Mutating a minibinder against a YchJ-like protein from Fluviicola

The target was a YchJ-like middle NTF2-like domain-containing protein from Fluviicola, or possibly one domain of it: MSLESVQLCYCGSNKPFENCCEPFLQGTNFPSTAEELMRSRYSAYVTMNVSYILETTSPKYRKYYNPKSILEWASKSTWISLEIISSSEKRVKFVATYLDETGVLTRHTEDSQFEKIGGRWYFMDGE

The starting design was a 73-residue minibinder: DEEDERELLSLIRRHGDQQAGPWNEDALEDYPPELLDVLARVVERRPEGVSEAALRRIADLIAAERARRAAAQ

This is the structural model for those sequences.
């Protein structure tokens, strides 16, 4: 396999997708840090993996999300890049750049909270 | 339910203005009637720490969903 054929991860890590987010999205491995989880959730939006997004949302908040709504946002956006601004044990601040459904360049900045429950990381909603 | 009120309020404060949050087009169609009523009650209180734009947006989503359910009867 040549380096020219390697798909780099959507999350901007500069690692091959198969050695970065893909195992997480396929469930053959699990993120070991909040940052790894956040990067994998971004890749899930890019690849329209709605079930991964829901499964990595805290069980506490999962029932308030509608899969159709997640799919609409993911599919109507043209994802450009992810930049990690800062990362700590339970918080990741990032900027996701994308074109919205009307083609307007949008920069989504978020300081996301994460929690480790039973050895696995989850996205938390609310502080 | 007090738990749902607390959790919905937290989500509104964090994500009420954001497309990444739980409320965008058609977001409420899977809410049980009881949960939809709880969300409406939280929004109607105009809680501190929630922007007027977020409250108005969510109120409009609730009204649209209630209208859809009424038309489907």
């Amino acid at each position: 396999m040549s380096l020219e054929s390697v798909q780099l991860c959507y999350c901007g890590s500069n690692k091959p997708f198969e050695n970065c987010c893909e195992p997480f999205l396929q469930g053959t491995n699990f993120p070991s840090t909040a940052e790894e989880l956040m990067r994998s959730r971004y890749s899930a939006y890019v690849t329209m993996n709605v079930s991964y997004i829901l499964e990595t949302t805290s069980p506490k908040y999962r029932k308030y999300y509608n899969p159709k709504s997640i799919l609409e946002w993911a599919s109507k956006s043209t994802w450009i890049s992810l930049e990690i601004i800062s990362s700590s044990e339970k918080r990741v601040k990032f900027v996701a750049t994308y074109l919205d459904e009307t083609g307007v360049l949008t920069r989504h900045t978020e300081d996301s909270q994460f929690e480790k429950i039973g050895g696995r990381w989850y996205f938390m909603d609310g502080e | 339910d007090e738990e749902d009120e607390r959790e919905l309020l937290s989500l509104i404060r964090r994500h009420g203005d954001q497309q990444a949050g739980p409320w965008n087009e058609d977001a409420l169609e899977d809410y049980p009637p009881e949960l939809l009523d709880v969300l409406a009650r939280v929004v109607e209180r105009r809680p501190e720490g929630v922007s007027e734009a977020a409250l108005r947006r969510i109120a409009d989503l609730i009204a649209a969903e209630r209208a859809r359910r009424a038309a489907a009867q």

All structures and outcomes here were predicted by computation, and none was measured in an experiment.

The site combined the target's helices and loops from K60 to W73 with neighboring strand residues such as D125. The binder's first helix lay across target Y61, Y64 and Y65, its long loop ran past target N66, K68, S69 and E72, and its second helix also touched target Y64. Every mutation was in the binder, and each step was made on and compared with the best design so far, which I call the reference.

Step 1, L11K, was likely neutral for predicted binding relative to the reference. The leucine, in the first helix, had rested against target Y61, Y64, Y65 and D125. Lysine kept the Y65 contact and hydrogen bonded to the backbone of Y64, so its hydrocarbon stem and polar tip may together have made up for the lost packing. The starting design remained the reference.

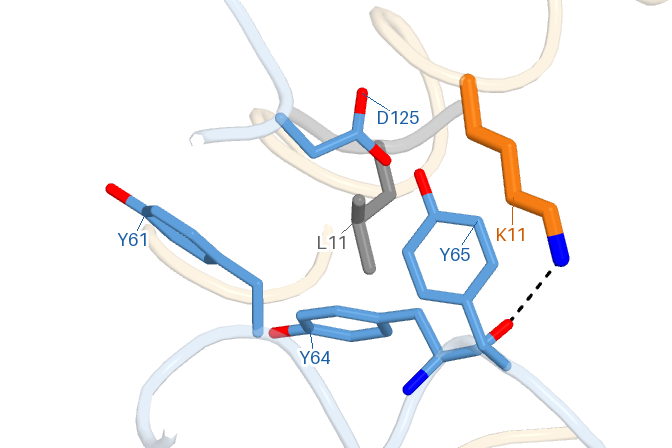
L11K beside target Y61, Y64, Y65 and D125, with the old side chain in gray, the new one in orange and target residues in blue. Here and below, any dashes link polar atoms that lie close in one sampled model; only those that persist from model to model count as bonds in the text.

Step 2 modified the binder through Y31E, and its predicted affinity fell sharply. This loop tyrosine had packed against target Y64 and hydrogen bonded to its backbone, whereas the mutant could not be placed reliably on the target. Glutamate has no ring and cannot normally donate a hydrogen bond, which probably left it unable to do either job. Y31 stayed.

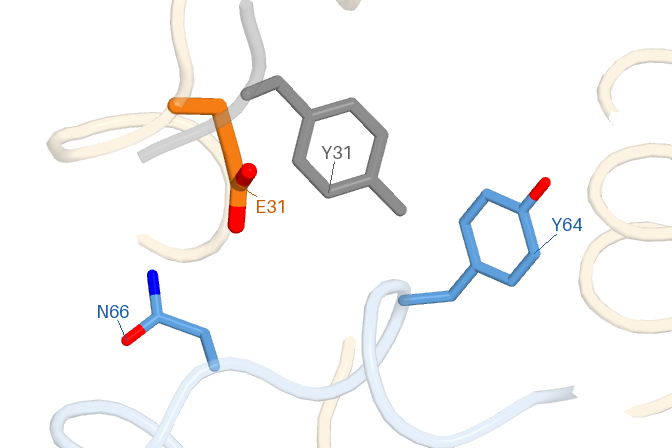
Y31E with target Y64 and N66.

In step 3, the modeled complex suggested that D4K, S10Y and D30Y together left binding about unchanged. In the first helix, K4 gave up the aspartate's salt bridge to target K63, though binder E7 formed one instead, and Y10 traded a hydrogen bond to the backbone of target E127 for packing against Y61 and D125. In the loop, Y30 settled against target N66. Gains and losses may have canceled, and none of these mutations was kept.

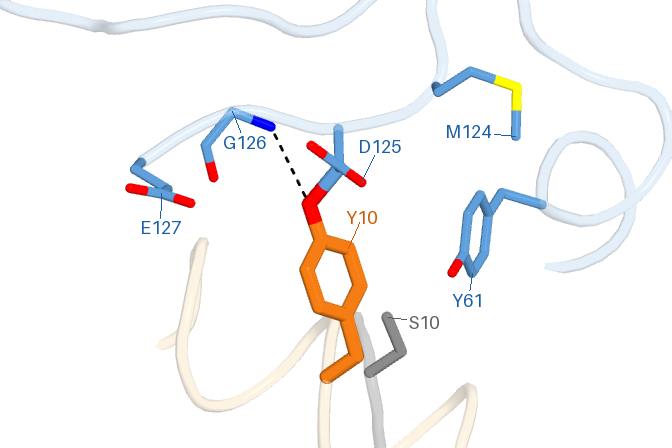
S10Y with target Y61, D125 and E127.

Step 4 combined R14H, Q19S and D26Y, which were predicted to benefit binding. In the first helix, H14 exchanged the arginine's contacts with target D111 and D125 for hydrogen bonds to E110 and the G126 backbone, plus packing that included F123. In the loop, S19 only grazed target T106. Binder D26 had sat near the like-charged target E72, while Y26 lay along K68, S69 and E72 and kept its backbone hydrogen bond to N66. Replacing repulsion with packing is a plausible source of the gain, although this step did not isolate it. The triple mutant became the reference.

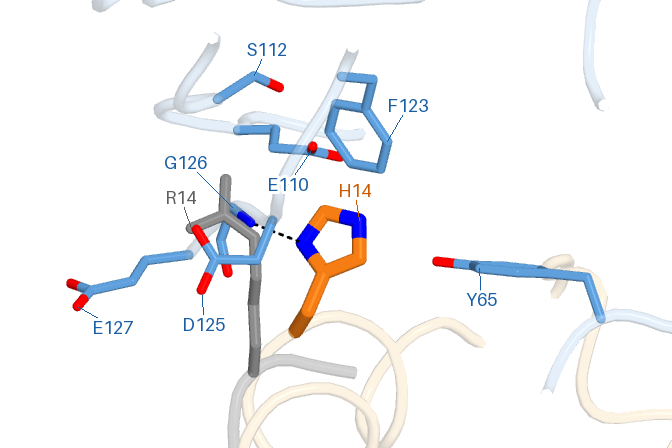
R14H with target E110, F123, D125 and G126.

Step 5 changed the loop through A20Y, E29D and Y31F, and computed affinity held steady. Y20 reached target W73, Y98 and D100, and D29 preserved the salt bridge to target K68 while hydrogen bonding to N66. F31 lost the hydrogen bond to target Y64 but still leaned on it. Set beside Y31E, this hinted that the ring mattered more than the hydroxyl, though the other mutations could have masked a cost. The reference did not change.

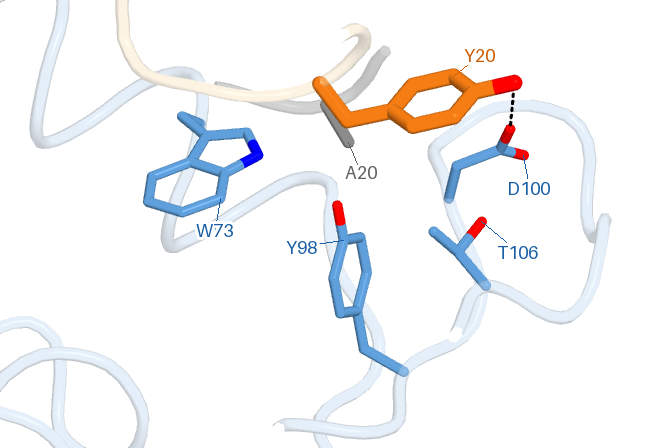
A20Y with target W73, Y98 and D100.

For step 6, modeling suggested that D4Y, Q18T and N24V greatly loosened binding. In the reference, binder D4 had engaged target K63 and Y64, while loop residues Q18 and N24 hydrogen bonded to target H108 and S69 respectively. The mutant had no dependable bound arrangement. Disturbing several polar anchors at once may have been too much, but no single mutation could be blamed, and all were dropped.

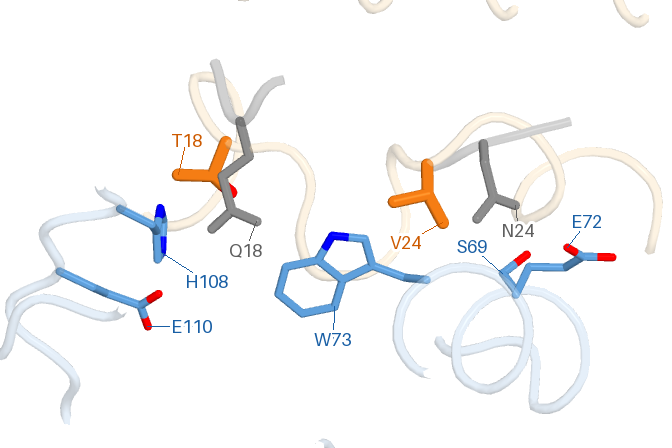
Q18T and N24V with target S69, E72 and H108.

Step 7, A54M, was predicted to be beneficial for binding. Neither alanine nor methionine at this third-helix position made lasting contact with the target. Elsewhere, binder S19 gained a hydrogen bond to target Y98, binder N24 met target E72, and binder L11 lost touch with target Y61. Methionine may have adjusted the binder's own packing, but the contacts offered no direct explanation. M54 was carried forward.

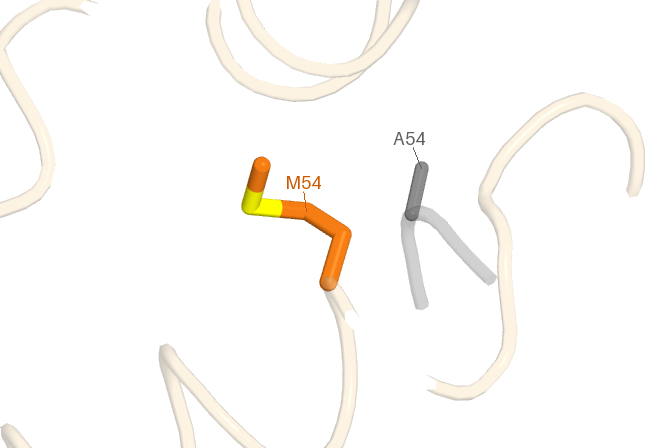
A54M, with no target residue near enough to be drawn.

Step 8 introduced L35R in the second helix, and expected affinity stayed level. Arginine still rested on target Y64, presumably through its flexible stem, and added a hydrogen bond to the K63 backbone. Meanwhile, the salt bridge with target K63 passed from binder D4 to E7, and binder N24 lost a hydrogen bond to target S69. With no net gain, leucine was retained.

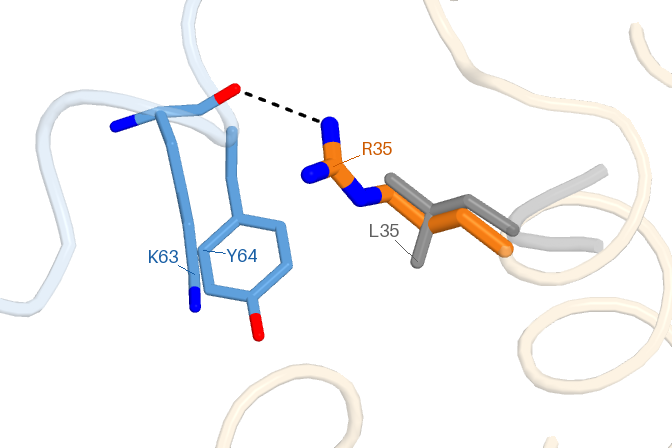
L35R with target K63 and Y64.

In step 9, the modeled complex indicated that D4E, L8I and P22F made little difference to binding. E4 kept the salt bridge to target K63 but let go of Y64, while I8, also in the first helix, touched target Y64 as leucine had. In the loop, F22 packed against target Y65 and W73 but lacked the proline's backbone hydrogen bond to S69. Binder Y26 also lost its bond to target N66, so extra aromatic contact may have come at the expense of loop placement. The set was not adopted.

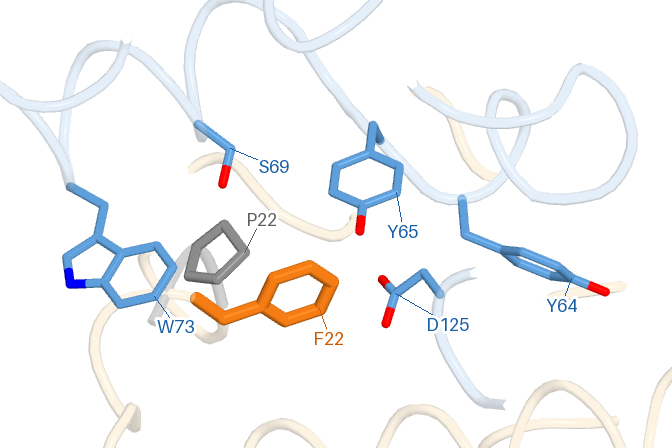
P22F with target Y65, S69 and W73.

Step 10, with L8Y, H15F and N24T, was predicted to be strongly detrimental to binding. Binder L8 had packed against target Y64, binder H15 had hydrogen bonded to target Y65, and binder N24 had held target S69 and E72. No trustworthy complex emerged for the mutant. Crowding by the new rings and lost hydrogen bonds were both possible causes, and the reference stood.

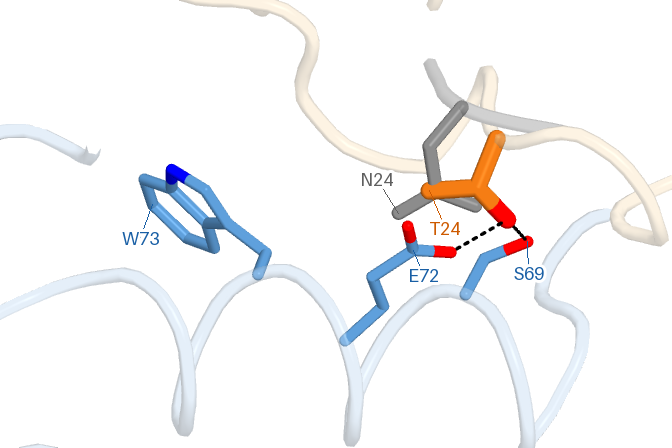
N24T with target S69, E72 and W73.

Step 11 modified the binder through N24T alone, and predicted affinity fell. Threonine still hydrogen bonded to target S69 and added a bond to E72, but binder Y26 no longer lay against either. A side chain that branches close to the backbone may have shifted the loop. The loss was smaller than in step 10, suggesting that L8Y, H15F or both had added to the damage there. N24 was kept.

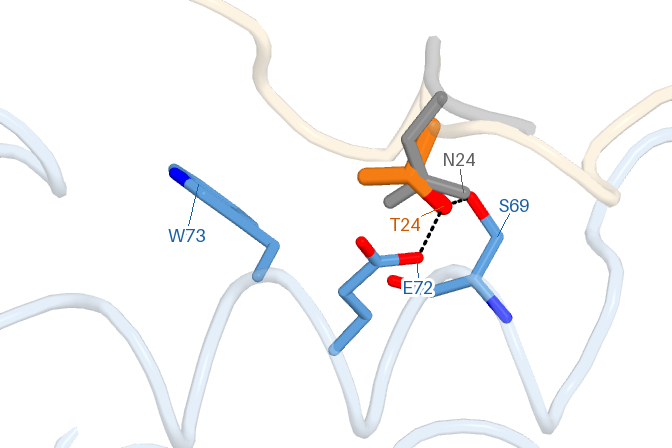
N24T beside target S69, E72 and W73.

In step 12, the modeled complex suggested that Y26Q, E29A and L35Q loosened binding considerably. Q26 still touched target K68 and S69 but not E72, A29 could not form the salt bridge to target K68, and Q35 put a more polar side chain against target Y64. Each could have weakened the interface, and their shares could not be separated. All were discarded.

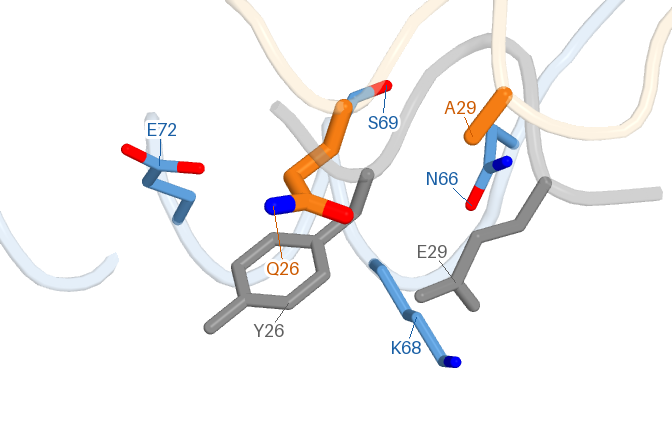
Y26Q and E29A with target N66, K68, S69 and E72.

Step 13, Y26F, was expected to be highly detrimental to binding. Only a hydroxyl was removed from the ring that had covered target K68, S69 and E72, yet the binder's placement became uncertain. That hydroxyl had no identified hydrogen bond, so the contacts did not explain the size of the loss. A polar tip may simply suit this charged surface better. Tyrosine stayed.

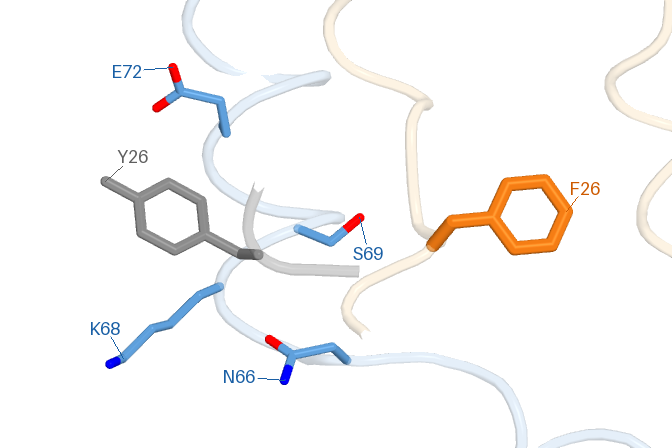
Y26F laid onto the reference pose, with target N66, K68, S69 and E72.

Step 14 brought in H14R, Q18F and Y26L, and computed affinity dropped steeply. Binder H14 had rested on target E110 and binder Q18 had only brushed target H108, while binder Y26 had covered the stretch around target S69. The mutant gave no reliable complex to inspect. Step 13 made the loss of tyrosine a reasonable suspect, without clearing the other mutations. The reference was unchanged.

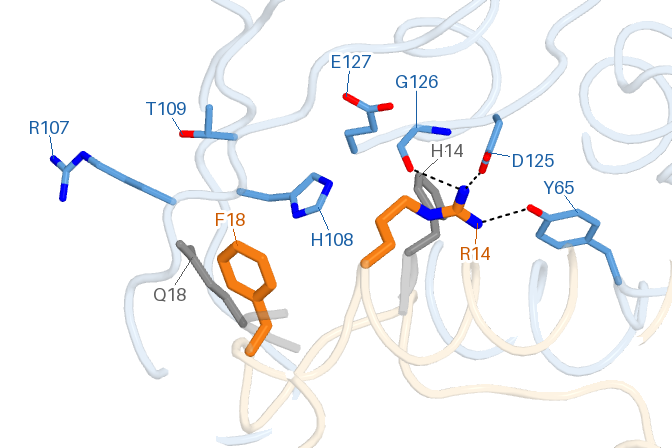
H14R and Q18F with target Y65, H108 and D125.

For step 15, the modeled complex pointed to much looser binding with L35F. Phenylalanine contacted target Y64 as leucine had, and the loss of the bond between binder S19 and target Y98 hardly accounted for the result. Since arginine had been tolerated here, a rigid, broad ring may fit less well than an aliphatic chain. Leucine again stayed.

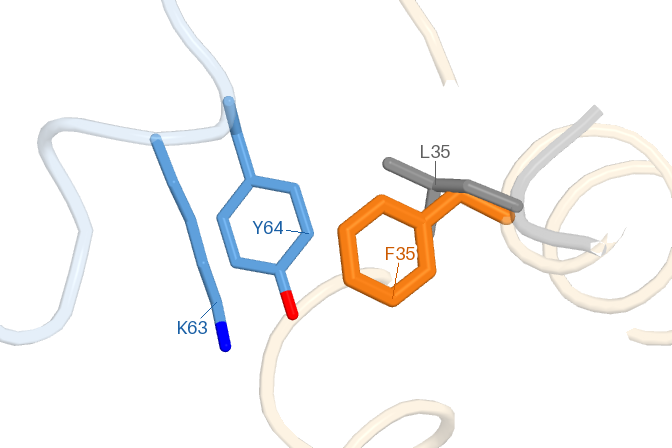
L35F with target K63 and Y64.

Step 16 combined L11D, S19L and A27T, which were predicted to be very harmful to binding. Binder L11 had sat against target Y64 and Y65, binder S19 had hydrogen bonded to target Y98, and A27 in the binder's loop had made only glancing contact. The mutant found no convincing position on the target. Putting a short, charged side chain among aromatic rings was probably costly, and leucine could not replace the serine's hydroxyl, but neither effect was isolated. None was kept.

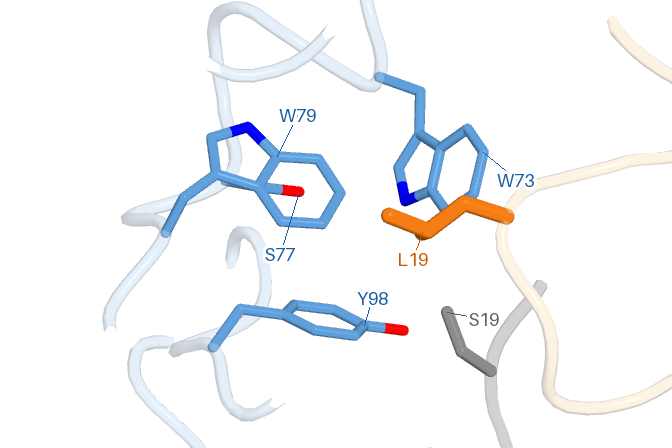
S19L laid onto the reference pose, with target W73, W79 and Y98.

Step 17 modified the binder through Y26L alone, and predicted affinity fell a long way. The tyrosine's contacts with target N66, K68, S69 and E72 gave way to an uncertain binding mode, so this mutation could have been enough to account for step 14. As with phenylalanine, a purely hydrophobic side chain seemed a poor match for this polar patch. Y26 remained.

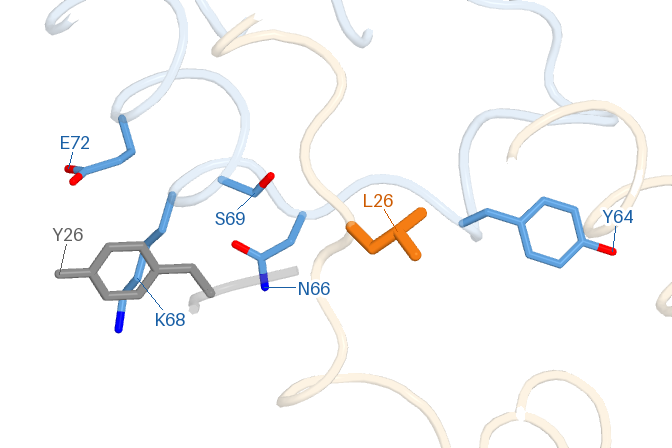
Y26L laid onto the reference pose, with target N66, K68, S69 and E72.

In step 18, the modeled complex suggested that D4E, H14R and D30S tightened binding. E4 kept the salt bridge to target K63 while losing contact with Y64, and S30 gave up a hydrogen bond to target N66 as binder E29 gained one. Where histidine had only rested on target E110, R14 formed a salt bridge with it, hydrogen bonded to Y65 and packed against F123 and G126. Arginine's reach and charge may have outweighed its closeness to the positive target R41, though the gain belonged to the whole set. All three mutations were kept.

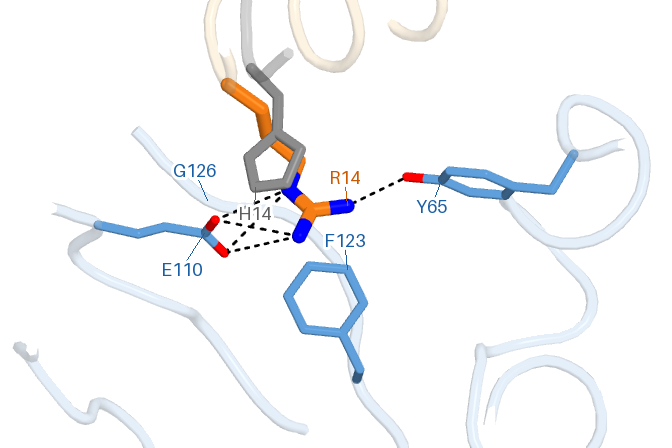
H14R with target Y65, E110, F123 and G126.

That design was the best overall, with far better predicted binding than the start. It carried D4E, Q19S, D26Y, D30S and A54M, and position 14 had returned to its original arginine.

The final sequence was: DEEEERELLSLIRRHGDQSAGPWNEYALESYPPELLDVLARVVERRPEGVSEAMLRRIADLIAAERARRAAAQ

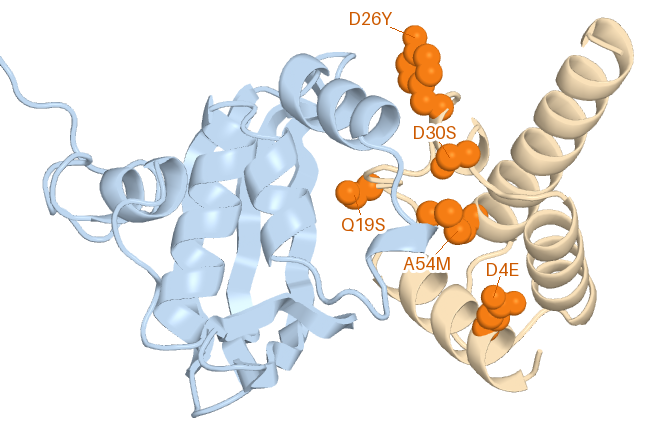
The final complex, with the target in pale blue, the binder in pale orange and side chains that differ from the start as orange spheres.

Overall, the predictions favored a binder that covered the target's tyrosines, especially Y64, with leucines at 8, 11 and 35 and an aromatic ring at 31. Along the polar surface from target N66 to E72, they favored tyrosine at binder position 26 and asparagine at 24, with an acidic residue at 29 facing target K68. The best design also paired binder E4 with target K63, binder R14 with target E110 and binder S19 with target Y98, although none was tested alone. Methionine at 54 appeared to help from outside the interface.

The clearest things to avoid, by these predictions, were glutamate at 31, phenylalanine at 35, phenylalanine or leucine at 26 and, less severely, threonine at 24. Aspartate at 11 was suspect but was seen only in combination. Variants with extra rings at 10, 20, 22 or 30 made new contacts without any net gain in predicted binding.